Side-chain substitutions in an antibody Fv directed at a bacterial CPCC domain

The target is a bacterial cysteine-rich CPCC domain-containing protein.

Target sequence: MPREPFVNVVRDDESGPHACPCCGFLTLGERGGYEICDVCFWEDDGQDEHDADQVRGGPNRGLSLTQARENYARIGAADPTDLKHVRPPNPAEYPPL

Starting Fv: VH: QVQLQQPGAELVKPGASVKLSCKASGYTFTDSFMNWVKQRPGQGLEWIGNINVFIGITNYNEKFKRKATLTVDTSSSTAYMQLSSLTSDDSAVYYCVRFDREEEYGYYWGQGTLVTVSA VL: DIVMTQAAPSVSVTPGESVSISCRSSKSLPEDSDGAFLYWFLQRPGQSPQLLIYRGSNRFSGVPDRFSGSGSGTAFTLRISRVEAEDVGVYYCLQNYQSPETFGAGTKLELK

Folding the sequences together gives this model.
Amino acid sequence: MPREPFVNVVRDDESGPHACPCCGFLTLGERGGYEICDVCFWEDDGQDEHDADQVRGGPNRGLSLTQARENYARIGAADPTDLKHVRPPNPAEYPPL
Amino acid sequence: QVQLQQPGAELVKPGASVKLSCKASGYTFTDSFMNWVKQRPGQGLEWIGNINVFIGITNYNEKFKRKATLTVDTSSSTAYMQLSSLTSDDSAVYYCVRFDREEEYGYYWGQGTLVTVSA
Amino acid sequence: DIVMTQAAPSVSVTPGESVSISCRSSKSLPEDSDGAFLYWFLQRPGQSPQLLIYRGSNRFSGVPDRFSGSGSGTAFTLRISRVEAEDVGVYYCLQNYQSPETFGAGTKLELK
Repeated sequence: MPREPFVNVVRDDESGPHACPCCGFLTLGERGGYEICDVCFWEDDGQDEHDADQVRGGPNRGLSLTQARENYARIGAADPTDLKHVRPPNPAEYPPL
Repeated sequence: QVQLQQPGAELVKPGASVKLSCKASGYTFTDSFMNWVKQRPGQGLEWIGNINVFIGITNYNEKFKRKATLTVDTSSSTAYMQLSSLTSDDSAVYYCVRFDREEEYGYYWGQGTLVTVSA
Repeated sequence: DIVMTQAAPSVSVTPGESVSISCRSSKSLPEDSDGAFLYWFLQRPGQSPQLLIYRGSNRFSGVPDRFSGSGSGTAFTLRISRVEAEDVGVYYCLQNYQSPETFGAGTKLELK
């Protein structure tokens, strides 16, 4: 299965807010800026669908985006050891349909 | 007070499907996780999977991925588990179990539904 | 999968005395300031399980202080002091660090 070449950041709208690639809520001022999502605690190193399975080794250490998404879905944080740091999204953070 | 209401029993035939319900009250249904757990008579506990009610995404133990389907109806605060292609190995008590990630990391158990698969 | 092993299928105790129940994980369970991703449940005869200890060592609301949890890494212990008749049942440990979430096989507490 061929995949798109790696792109560290994907920009589609400079004016934010942008969806966190882990939890999907509008918590990021820009993509790929190493901002920590307050809802799931993923640090946005620019990973997205095209490289979600890769462990990049940066601020998310041994955690791929795919694994972080699974953790958030199951227990409520990108890394279970960050559960005490997360919060529910506020109404403005819900993406529009 | 957290309550999870499950029917006491279901009698079903081999090869059929059954949809088990779990009606929740006493907390905000959309702020938690609903787990399902299997217990065969006189035996231990197996985690089937859960649904993150907040975002509507399901997570399955690979062992049950082709057996169980988890859904929710937020308008009635009810979680469902459908079991398909039933065999005698599916005869068990099935619990719904709420997990609350925010306060005491609590697990709150329903009373369980006894599923009996009999010809 | 993380395998949770409760080596003793049962323990017997004289009422009023203390007992410990062991649980070992096949992989080290991490912890944070709230504790390890390890839980203890009691299932009394004819009842559904109920939570006793969350995150390794924290008593759940309403649980008597004669129940305590300890341990870290791969080895965890539930201690029950001054055992009473209402403590009879099967005790299970659970890890929820990694999918699938997994239980130990249980340890039955019996009175002598």

All structures and outcomes described here are computed predictions, and none has been tested by experiment.

The first variant, H:F54W+L:S33D, is predicted to stabilize the complex. (H: and L: mark the antibody's heavy and light chains, target residues have no prefix, and each chain is numbered sequentially.) In CDR-H2, H:F54 lies against F25, P89 and Y94, whereas tryptophan lies against F25 and Y72 and hydrogen-bonds to the latter. In CDR-L1, aspartate turns a hydrogen bond with K84 into a salt bridge. Either change could explain the gain, and the pair becomes the working design.

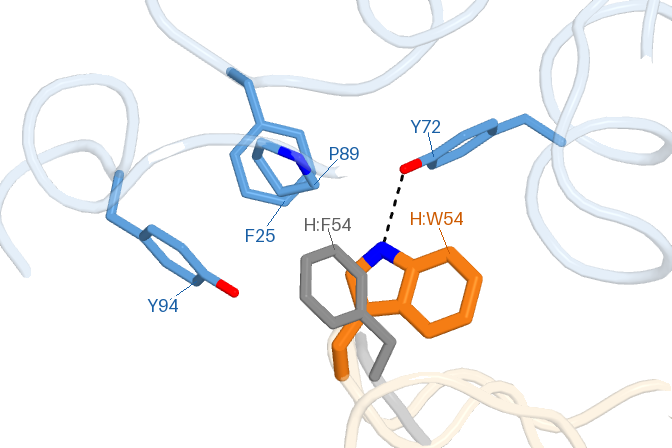
H:F54W beside F25, Y72, P89 and Y94, with the old side chain gray, the new one orange and target residues blue. Here and below, any dashes link polar atoms that lie close in one sampled model; the text counts only contacts that most of the models share.

L:D33T leaves the modelled interface about as good as before. Threonine replaces the salt bridge to K84 with a hydrogen bond, which suggests that a neutral polar partner serves this lysine adequately. The working design keeps aspartate.

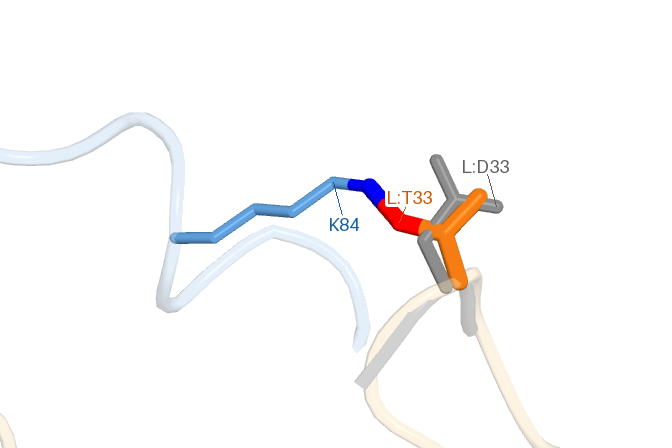
L:D33T beside K84.

L:F37K is predicted to destabilize the complex severely. The CDR-L1 phenylalanine rests against P80 and T81, and with lysine the antibody cannot be placed reliably on the target. A flexible, charged chain is probably a poor replacement for a flat ring against proline.

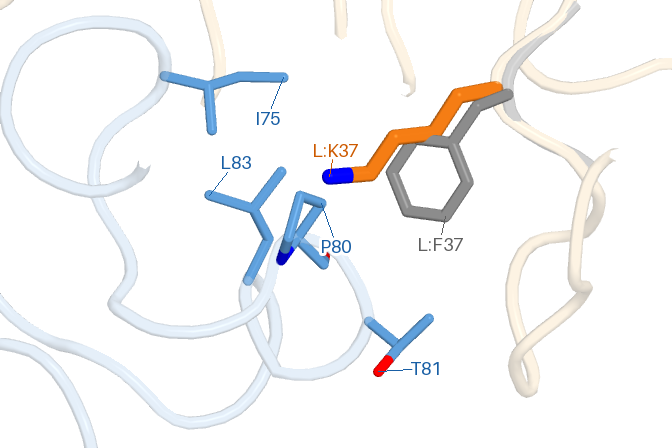
L:F37K, laid onto the working design's pose, with I75, P80, T81 and L83.

With L:Y97L+L:S99E+L:E101Q, the modelled interface deteriorates sharply. In the working design, all these CDR-L3 residues meet R74: L:Y97 hydrogen-bonds to it through its backbone while also contacting P80, L:S99 grazes it, and L:E101 forms a salt bridge. The variant has no dependable binding geometry. Removing the arginine's charge partner is a plausible cause, but the substitutions cannot be judged separately.

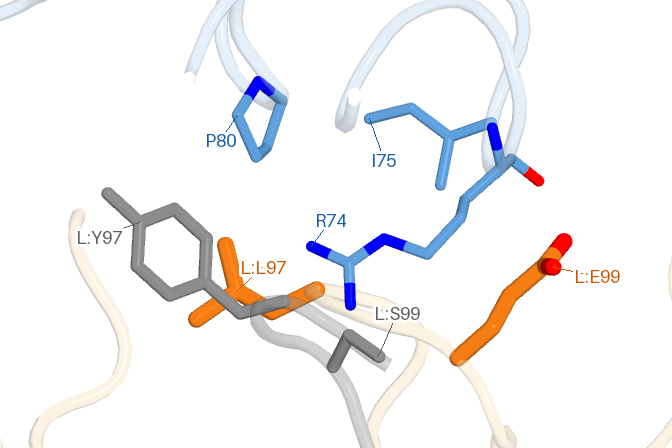
L:Y97L and L:S99E near R74, I75 and P80.

H:Y105F+L:D33E is predicted to destabilize the complex. Phenylalanine preserves the CDR-H3 contact with L83, glutamate preserves the salt bridge to K84, and L:D34 also pairs with that lysine. Elsewhere, H:N52 loses its hydrogen bond to the Y72 backbone. These modest shifts do not clearly explain the decline.

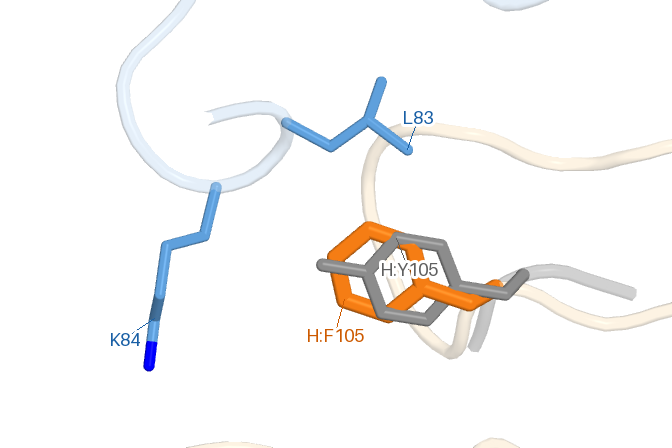
H:Y105F near L83 and K84.

The modelled interface deteriorates greatly with L:F37G. Glycine has no side chain to cover P80 and T81, and L:P30 also loses touch with T81. New contacts from H:R101 to V86 and H:E102 to P88 do not compensate. Together with the lysine result, this suggests that the ring supplies important nonpolar packing.

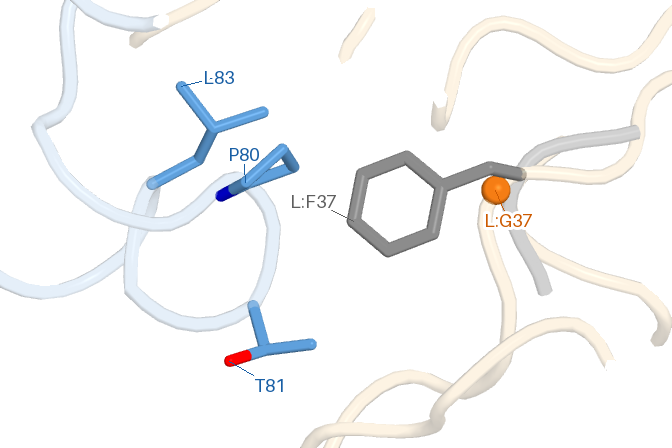
L:F37G with P80, T81 and L83.

L:S99A makes no appreciable difference to predicted stability. Serine and alanine both only brush R74, so the hydroxyl appears dispensable. The contact between L:P30 and T81 disappears here too, without evident cost. The working design is unchanged.

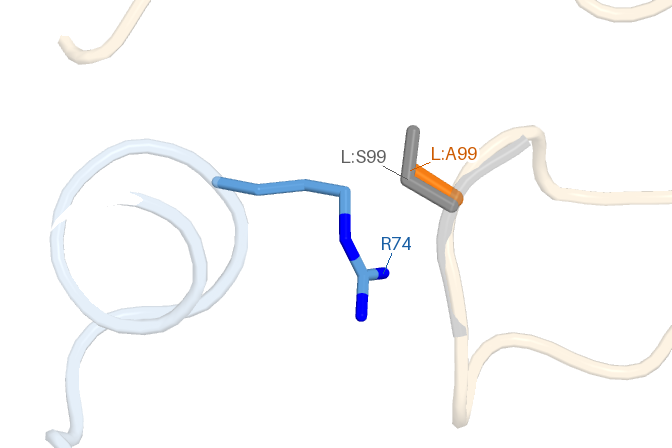
L:S99A beside R74.

H:F99K is predicted to destabilize the complex. The CDR-H3 phenylalanine sits against I75, while lysine finds no lasting partner on the target. Nearby, H:R101 shifts toward P88, giving up its contacts with G76 and L83, including a hydrogen bond to the G76 backbone. The isoleucine probably needs a hydrophobic neighbour.

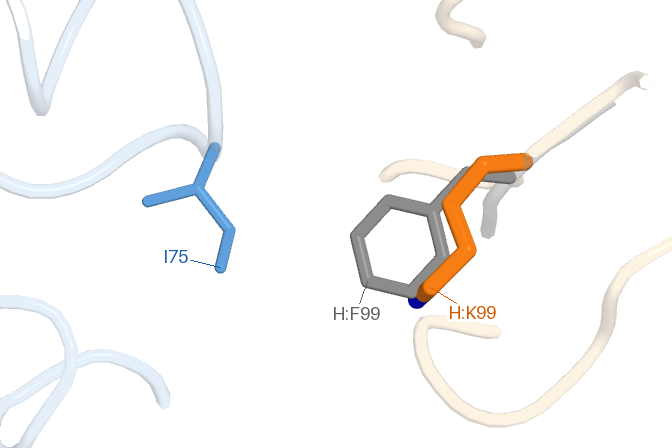
H:F99K beside I75.

For H:D31I+H:W54F+H:F99W, the modelled interface neither improves nor deteriorates appreciably. H:31, in CDR-H1, makes no persistent target contact as either residue. Phenylalanine at H:54 trades F25 and Y72 for P88 and P89, while the larger H:W99 retains I75 and reaches L83. Gains and losses may cancel, and the set is not carried forward.

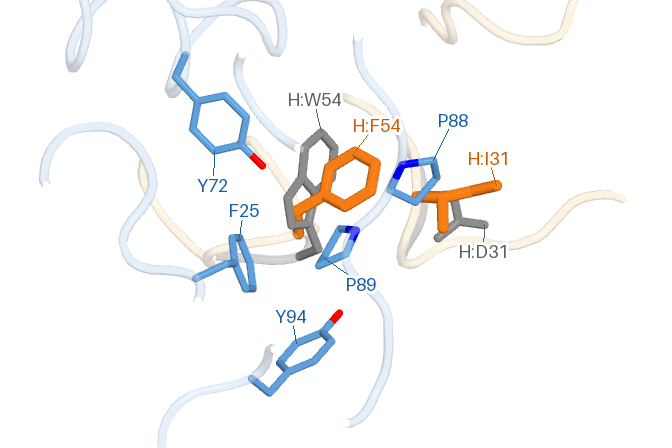
H:W54F and H:D31I with F25, Y72, P88, P89 and Y94.

A large predicted destabilization follows H:F33N+L:D34Q. The ring of H:F33 in CDR-H1 spans R74, I75 and G76, and asparagine offers only a hydrogen bond to the R74 backbone. H:N52 also loses its bond to Y72, and H:R101 its packing against G76 and L83. Since L:34 merely skims K84 in either form, the missing ring is the likelier cause, although it is not tested alone.

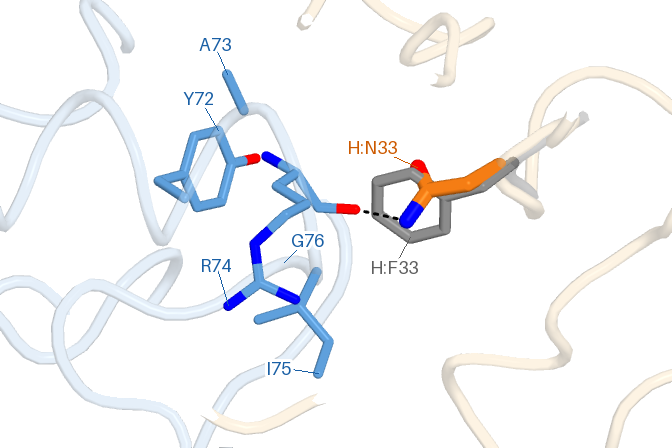
H:F33N beside the target segment from Y72 to G76.

H:W54F+H:N59S+H:F99W is predicted to stabilize the complex. H:F54 gives up F25 and Y72 and only grazes Y94, while H:W99 maintains the I75 contact. In CDR-H2, H:S59 stays against A73 and R74 without the asparagine's hydrogen bond to the A73 backbone. H:N52 loses its bonds to the Y72 and A73 backbones, H:Y105 loosens from L83, and L:D34 gains a salt bridge to K84.

With so much lost, the contacts do not readily explain the gain. The same H:54 and H:99 substitutions were neutral alongside H:D31I, which points tentatively to the serine. All three enter the working design.

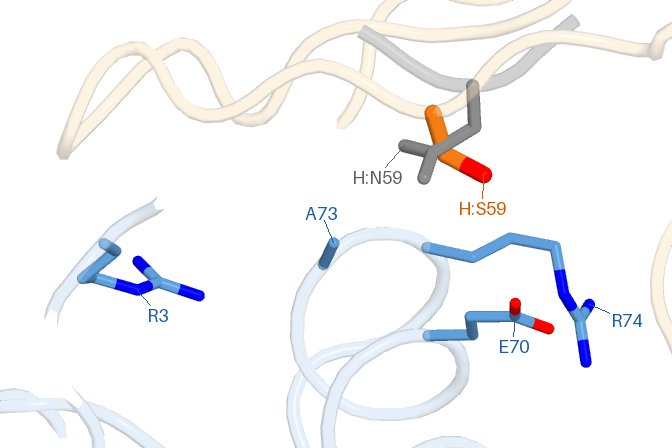
H:N59S with R3, E70, A73 and R74.

Under H:S59N+L:F37M+L:E101M, the modelled interface deteriorates markedly. Asparagine touches A73 and R74 much as serine does. L:M37 keeps P80 but exchanges T81 for I75, and L:M101 lies along R74 with no charge to pair with it. L:N96 gains a hydrogen bond to the arginine, evidently not enough. Loss of the ring or the salt bridge could account for the result, and the reversion at H:59 may contribute.

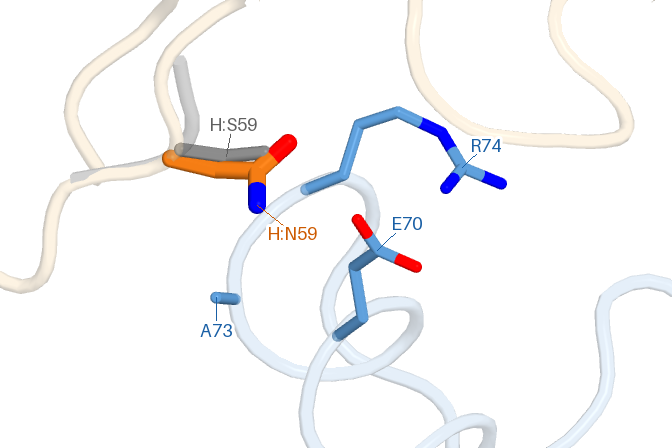
H:S59N with E70, A73 and R74.

H:I55W+L:F37Y is predicted to destabilize the complex strongly. In CDR-H2, H:I55 contacts F25 and Y72, whereas tryptophan keeps F25 and turns to P89 and Y94. L:Y37 preserves the packing with P80 and T81 and adds a hydrogen bond to the P80 backbone, though L:D32 loses contact with T81. The contacts give no clear reason for so large a decline, but the added bulk at either site may be hard to accommodate.

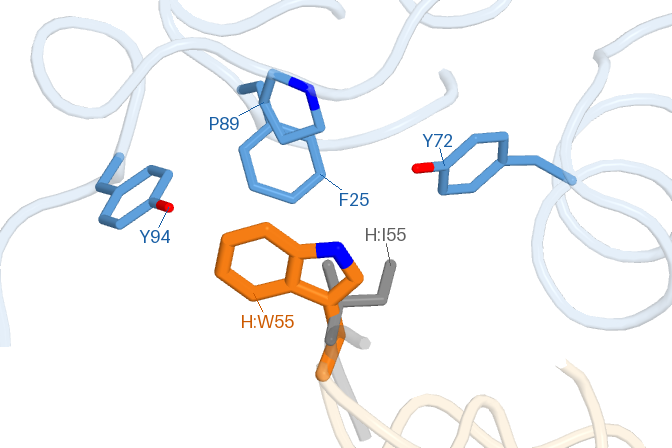
H:I55W with F25, Y72, P89 and Y94.

H:N50E+H:Y105A+L:F37S also causes a steep fall in predicted stability. In the working design, H:N50 of CDR-H2 lies against R74 and hydrogen-bonds to its backbone, H:Y105 lightly touches L83 and K84, and L:F37 covers P80 and T81. The variant yields no trustworthy pose. Glutamate cannot donate a side-chain hydrogen bond as asparagine can, but losing the L:37 ring might suffice, as it did with glycine.

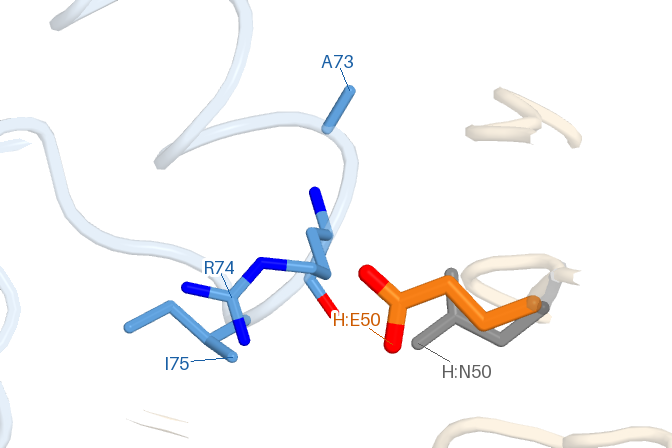
H:N50E, laid onto the working design's pose, with A73, R74 and I75.

With H:D31I alone, the modelled interface improves. Aspartate has no stable target contact, whereas isoleucine settles against V86, R87 and P88. H:F29 now reaches P88, and H:R101 hydrogen-bonds to the V86 backbone. A branched hydrocarbon plausibly suits the valine and proline better than a carboxylate. The same isoleucine made no lasting contact in the earlier variant, which had asparagine at H:59, so its value appears to depend on context. The substitution is kept.

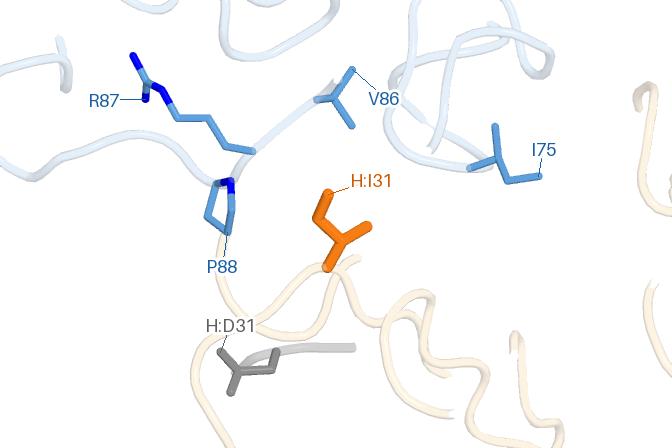
H:D31I with I75, V86, R87 and P88, the preceding design laid onto the new pose.

This working design is the best overall, carrying H:D31I+H:N59S+H:F99W+L:S33D, with H:54 back to phenylalanine. Its interface is modelled with confidence, and its complex is predicted to be much more stable than the starting one.

Final Fv: VH: QVQLQQPGAELVKPGASVKLSCKASGYTFTISFMNWVKQRPGQGLEWIGNINVFIGITSYNEKFKRKATLTVDTSSSTAYMQLSSLTSDDSAVYYCVRWDREEEYGYYWGQGTLVTVSA VL: DIVMTQAAPSVSVTPGESVSISCRSSKSLPEDDDGAFLYWFLQRPGQSPQLLIYRGSNRFSGVPDRFSGSGSGTAFTLRISRVEAEDVGVYYCLQNYQSPETFGAGTKLELK

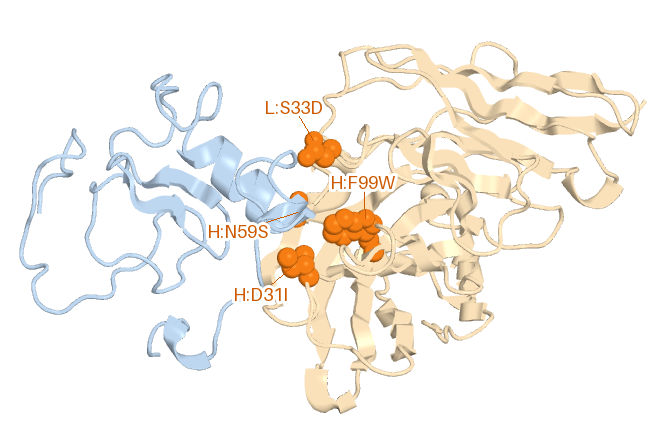
The whole final complex, with the target pale blue, the antibody pale orange and side chains that differ from the start as orange spheres.

The predictions favor a binder that surrounds R74 and covers the nonpolar surfaces nearby. The arginine is held by an acid at L:101, the backbones of L:N96 and L:Y97, a hydrogen bond from H:N50 to its main chain, and packing from H:W47 and H:F33. I75 is best served by aromatic rings at H:33 and H:99, and P80 and T81 by phenylalanine at L:37. Every variant replacing that phenylalanine fares far worse, although only lysine and glycine are tested alone.

Around this core, the predictions favor isoleucine at H:31 for V86 to P88, aspartate or threonine at L:33 for K84 and, less certainly, a small serine at H:59 beside A73 and an unenlarged isoleucine at H:55 beside F25. They argue against lysine in place of the rings at H:99 and L:37, and probably against removing the charge partner of R74. An added hydrogen bond or salt bridge is not in itself a sign of a more stable predicted complex.